# Reworking a helical minibinder against a Vibrio HPt domain

Our target was an HPt domain-containing protein from Vibrio: MEDHRRTPTEHELVDETIIQQMIKDTCAEVMPTLIDHYLEESSVRVKKITEAMIQQDLDTLEFEAHTLGSSSLALGNRKLSRHARAIETFCMEGKEQEAWELCSSLPQLAQRSFEALNRRKEQGFNE

Our starting design was a minibinder of 63 residues: GPEEIIRRLFEYFARLVEEMAEEERRRAKGDDEESRERFRELKRWLKRAMLRMIEYVEEKFSQ

This is the structural model for those sequences.
């Protein structure tokens, strides 16, 4: 059991440089909708990952963790992305127990990550 | 206007596809079916996101 009691800071959960690049690439007006769509889709995906763990479905776990890792990075949830990519890597390596252990902590990290990004969204965006 | 916002969204998603495809190539140790399937699933997520954004822009900004 890893004894990490440090709570991630806001900057570990949301990468502001990614947010700023998204605004530059799109516009401030669409940012809340982009983030809301990601949050909706990713909340469902975390549930699919949990179900895959319960069903011991390593193939589904790998595919869902891959998508979460990429989409969360694109939307600035960097720590969540790192966690999801670690799950995916263990799946690819056939290290099932390590993958399950990371899955067990994923819901809490995802909740904190989604809340942090939602708070960032509520602060508004400028171009 | 809304045509310009839609154009920027297409360019943004196109860039995301390119970046994600490049990362997938770096992680792959060759052309294998599982690597192709992972990228197909990611493309499906990107397609849904893009369509949702286009619908949003058309509803909010189009007259």

The site was largely helical. At one end, binder helix 1 lay against target M22 and K24 through C27, while helix 2 covered V30, T33, L34 and H37. Target S70, S71 and A74 lined the middle, and E62, F63, H66, R85 and E88 formed the far end. All the structures and binding effects here were computed, not measured.

## R8->L, E24->R and R38->L

Binder R8 hydrogen-bonded to the backbone of target K24 and T26, and binder E24 grazed target H66. R38, on helix 2, formed salt bridges with target E62 and E88. With all three replaced, computed binding went down sharply. No reliable pose emerged; the lost arginine contacts were plausible causes, but could not be separated.

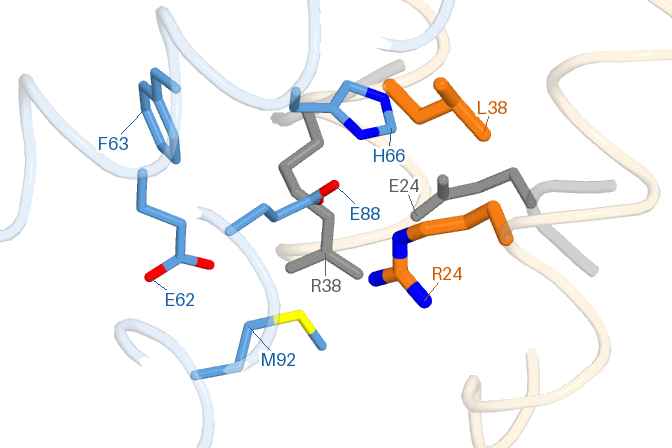
R38->L and E24->R are overlaid on the earlier pose near target E62, H66 and E88, with old side chains gray, new ones orange and target residues blue. In every panel, a dashed line is a polar contact in that particular model; the text follows the consensus of the predictions, so the two can differ.

## L16->F, R27->A and Y56->M

Binder L16 rested on target A74, R27 paired with target E88, and Y56 covered target V30 and T33. These substitutions were predicted to weaken binding greatly. The candidate could not be placed with confidence, leaving the culprit unknown.

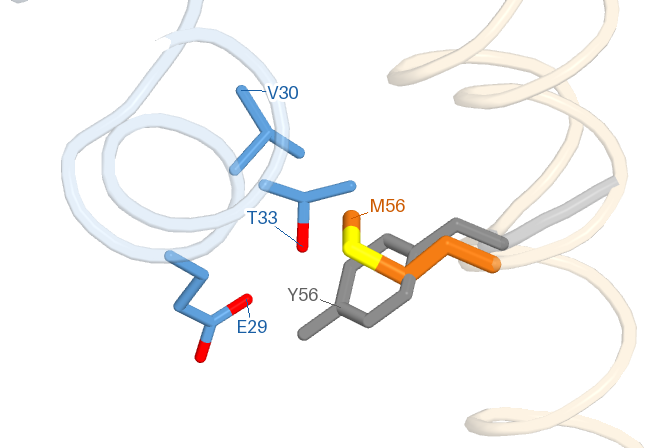
Y56->M is overlaid on the earlier pose beside target E29, V30 and T33.

## R8->H

Here only binder R8 changed, the helix 1 residue reaching the backbone of target K24 and T26. Computed binding went down steeply, with no dependable pose. Histidine was probably too short to reproduce arginine's hydrogen bonds.

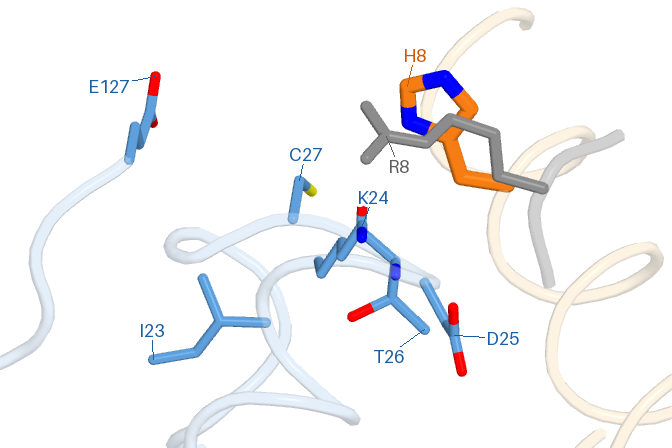
R8->H is shown with target K24, T26 and C27.

## R15->Y

Farther along helix 1, R15 made a salt bridge with target D25. Tyrosine was predicted to weaken binding severely. The pose became uncertain, plausibly because a neutral ring could not replace the charge pairing.

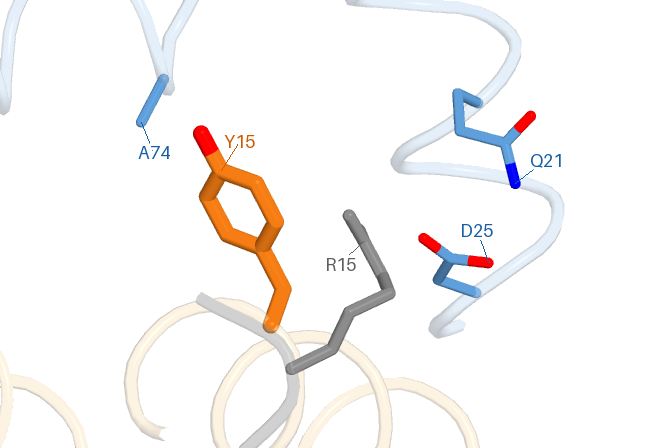
R15->Y is overlaid on the earlier pose near target D25.

## Y12->H, E37->I and V57->I

Binder Y12 sat against target M22, D25 and T26. On helix 2, E37 touched target F63 and V57 brushed target V30. Computed binding went far down, and without a credible pose no single substitution could be blamed.

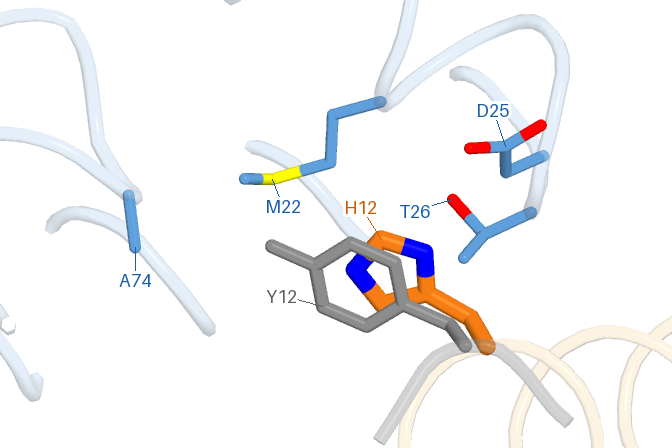
Y12->H appears among target M22, D25 and T26.

## R52->S

Binder R52, on helix 2, lay against target H37. Serine sent computed binding down a long way. No trustworthy complex resulted, perhaps because such a short side chain could not reach the histidine ring.

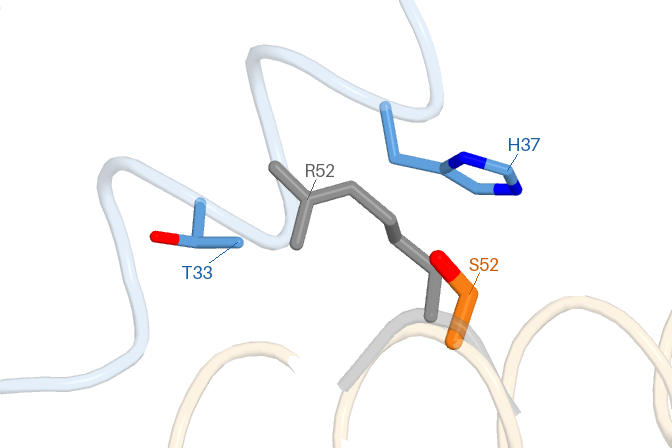
R52->S is overlaid on the earlier pose by target T33 and H37.

## R26->E

Binder R26, on helix 1, had no lasting contact with the target. Reversing its charge was predicted to strengthen binding, and this candidate replaced the start as the working design. Glutamate found no steady partner either, so contacts did not explain the gain. It may have eased repulsion among the binder's neighbouring arginines.

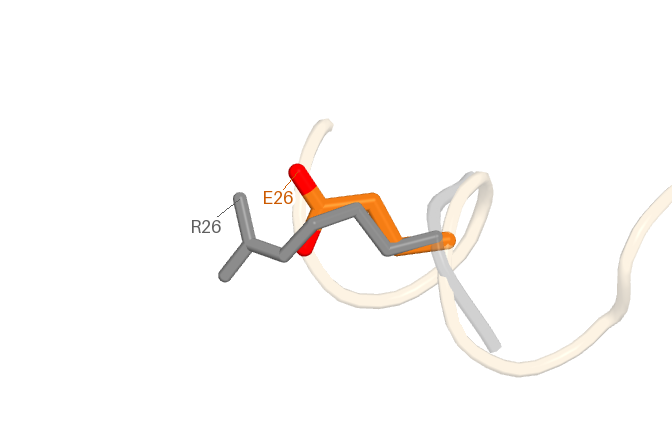
R26->E is shown with no target residue close enough to draw.

## Y12->K

Binder Y12, the ring against target M22, D25 and T26, now changed alone. Computed binding went up, and the substitution was kept. Lysine retained those neighbours and added a salt bridge to D25, suggesting that its carbon chain supplied the packing while its charge suited the acid. Elsewhere, binder W45 gained a hydrogen bond to target H37, while Y56 left target V30 and T33.

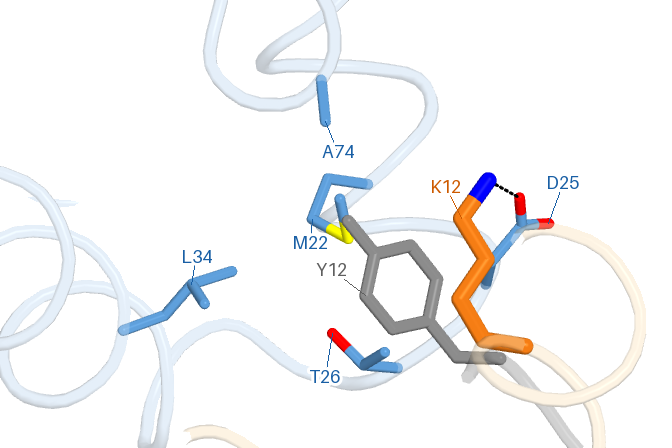
Y12->K is shown against target M22, D25 and T26.

## E41->P

The binder's E41, in helix 2, paired with target R45 and touched target F63. With proline there, computed binding went down heavily. The pose was unresolved. In this particular sequence, the lost contacts or proline's strain on the helix may have been too costly.

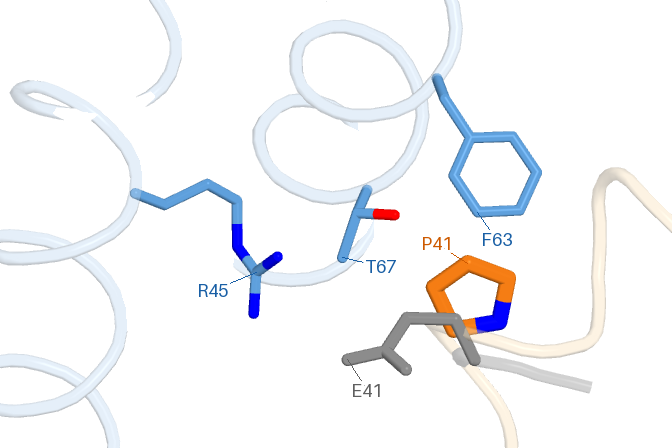
Binder E41->P appears near target R45, F63 and T67.

## A49->Q

Binder A49 sat close against target H37, hydrogen-bonding to it through the backbone. Glutamine was predicted to weaken binding substantially. It bonded to target E41 instead, as did binder W45 and R52, while W45 lost its hydrogen bond to H37. The larger side chain probably disturbed a close fit, which the new polar contacts did not repay.

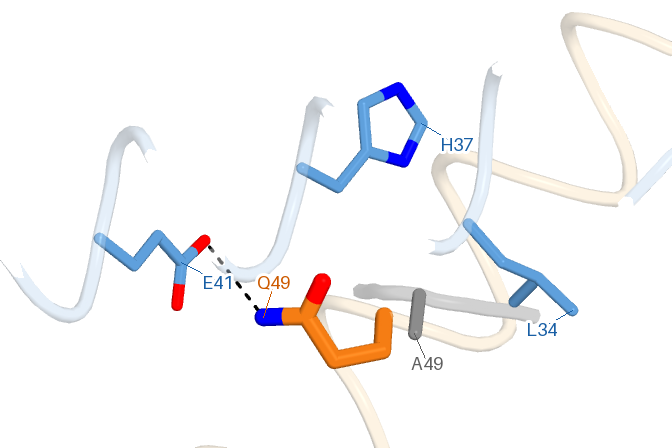
A49->Q is shown with target L34, H37 and E41.

## M20->W

Binder M20, on helix 1, rested on target S70. Computed binding went up with tryptophan, which joined the working design. The ring stayed on S70, and binder R27 gained contact with target M92, although binder W45 and A49 lost their hydrogen bonds to target H37. A broad ring may have covered this patch of small side chains more fully.

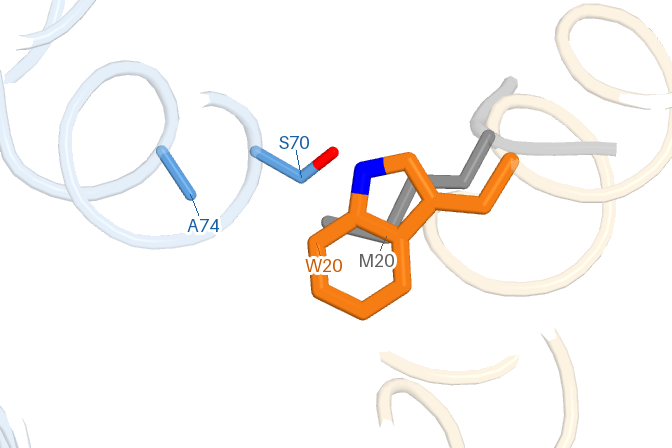
M20->W appears beside target S70 and A74.

## R8->S, R48->K and V57->K

Binder R8 still held the target backbone at K24 and T26, R48 paired with target E41, and V57 skimmed target V30. Together, the substitutions were predicted to weaken binding greatly, and no convincing pose remained. Losing R8 was a likely contributor, given the histidine result, though it was not isolated here.

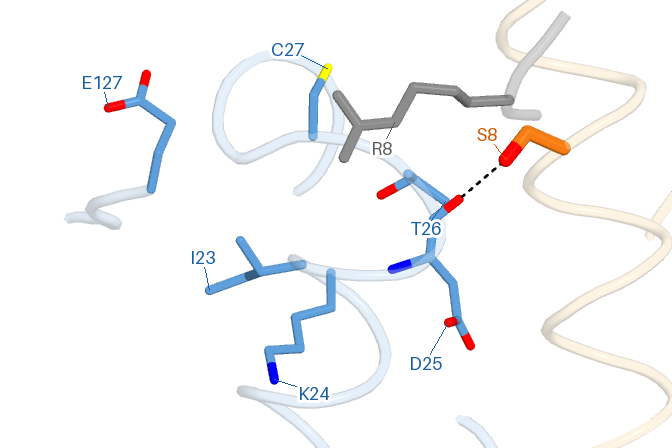
R8->S is shown near target K24, T26 and C27.

## R27->E, L42->I and A49->Q

Binder R27 formed salt bridges with target E62 and E88, L42 nestled against target H66, T67 and S70, and A49 touched target H37. Computed binding went down drastically, leaving no reliable pose. Glutamine had already been costly alone, and a glutamate facing two acids may have added repulsion.

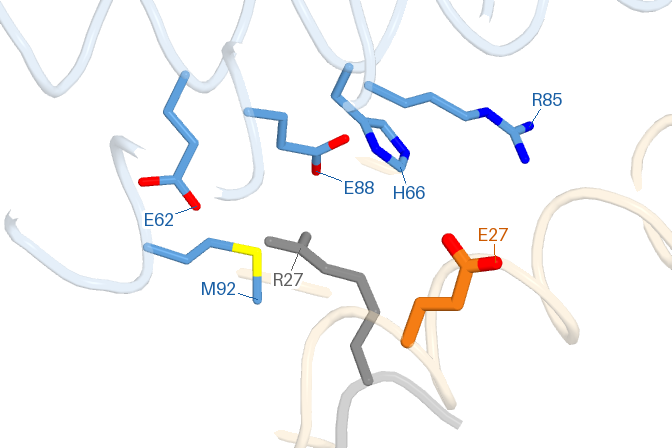
R27->E is overlaid on the earlier pose near target E62, R85 and E88.

## E34->A, E41->P and M53->L

All three positions lay on binder helix 2. E34 sat near the like-charged target D59, E41 met target R45, F63 and T67, and M53 covered target V30, T33 and L34. The combination was predicted to strengthen binding, and all three were carried forward.

A34 had no steady contact, P41 only grazed target H66 and T67, and L53 kept methionine's partners. Binder W20 reached target A74 and R38 gained a backbone hydrogen bond with target H66, while binder E23 lost its salt bridge to target R85. Relieved repulsion or a better leucine fit might have helped, but neither was tested alone. The same proline had been very damaging earlier, so its effect apparently depended on the surrounding sequence.

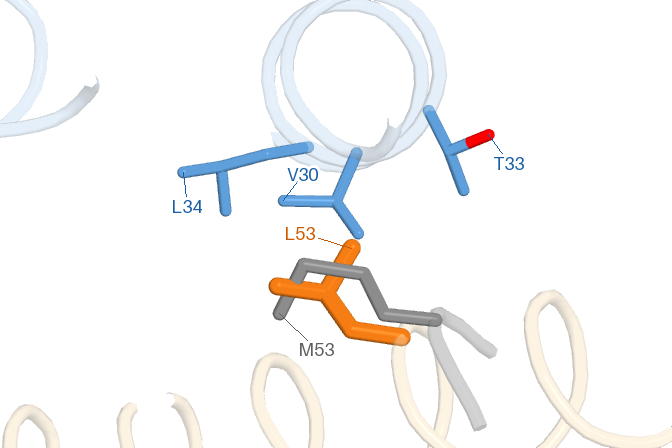
M53->L is shown against target V30, T33 and L34.

## L42->E

Binder L42 lay in the middle of the interface, against target H66, T67 and S70. Glutamate drove computed binding far down. No pose was convincing, probably because burying a charge in place of leucine was expensive.

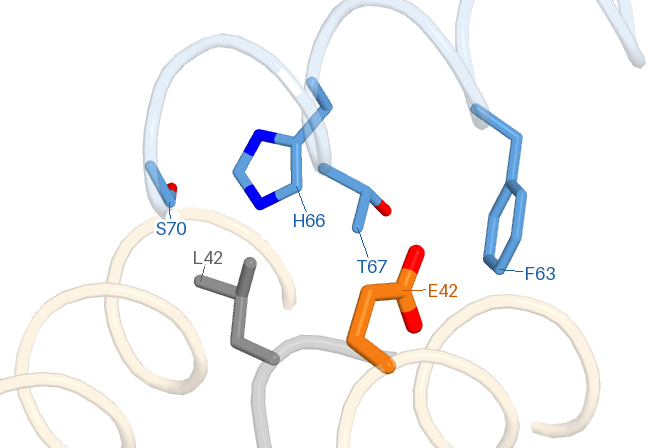
L42->E appears among target H66, T67 and S70.

## Y56->F

Binder Y56, late in helix 2, hydrogen-bonded to target E29 and touched T33. Computed binding stayed about level, and the working design kept tyrosine. Phenylalanine settled on target V30 and T33, while binder K60 lost its salt bridge to E29. Nonpolar packing may have offset the lost polar contacts.

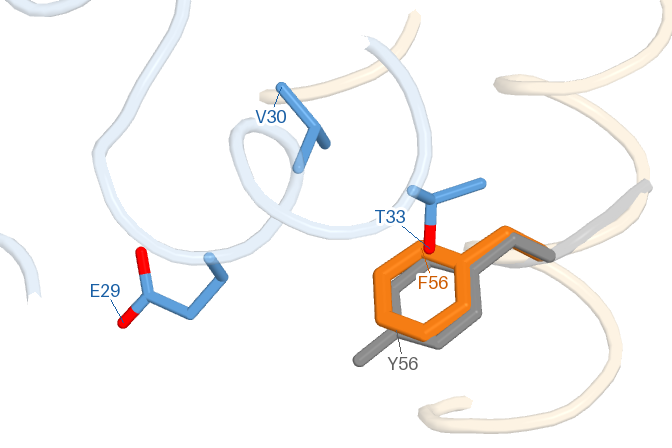
Y56->F is shown with target E29, V30 and T33.

## The design with R26->E, Y12->K, M20->W, E34->A, E41->P and M53->L

The best design overall carried these six substitutions, and its computed binding was far above the start: GPEEIIRRLFEKFARLVEEWAEEERERAKGDDEASRERFRPLKRWLKRAMLRLIEYVEEKFSQ

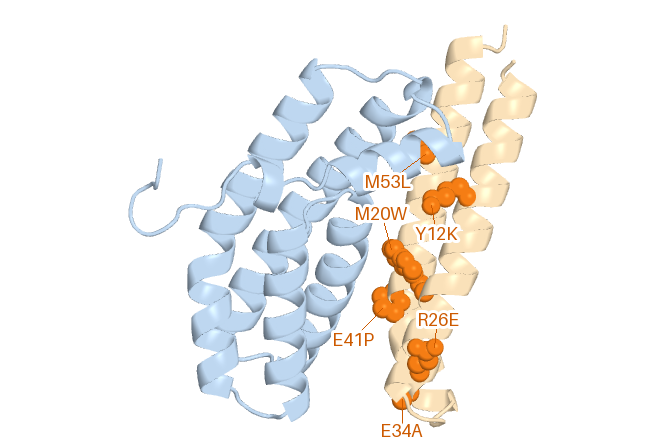
The whole final complex is shown with the target pale blue, the binder pale orange and the changed side chains as orange spheres.

So what did this target want? On binder helix 1, the predictions favored long, positive side chains: R8 for the target backbone at K24 and T26, and K12 and R15 for target D25. They also favored a broad ring at binder position 20, over target S70 and A74, and glutamate at position 26, away from the interface. Binder R27, R38 and R48 paired with target acids, though they were only ever changed alongside other positions.

On helix 2, the predictions favored nonpolar L42 against target H66, T67 and S70, and small A49 and long R52 beside target H37. Binder W45, never varied, lay on target T67, S71 and L75, and L53 covered the patch around target V30 and L34. Either tyrosine or phenylalanine served at binder position 56. The things to avoid were shortening R8 or R52, removing the charge of R15, putting an acid at position 42 or glutamine at 49, and assuming that a helix proline tolerated in one sequence would suit another.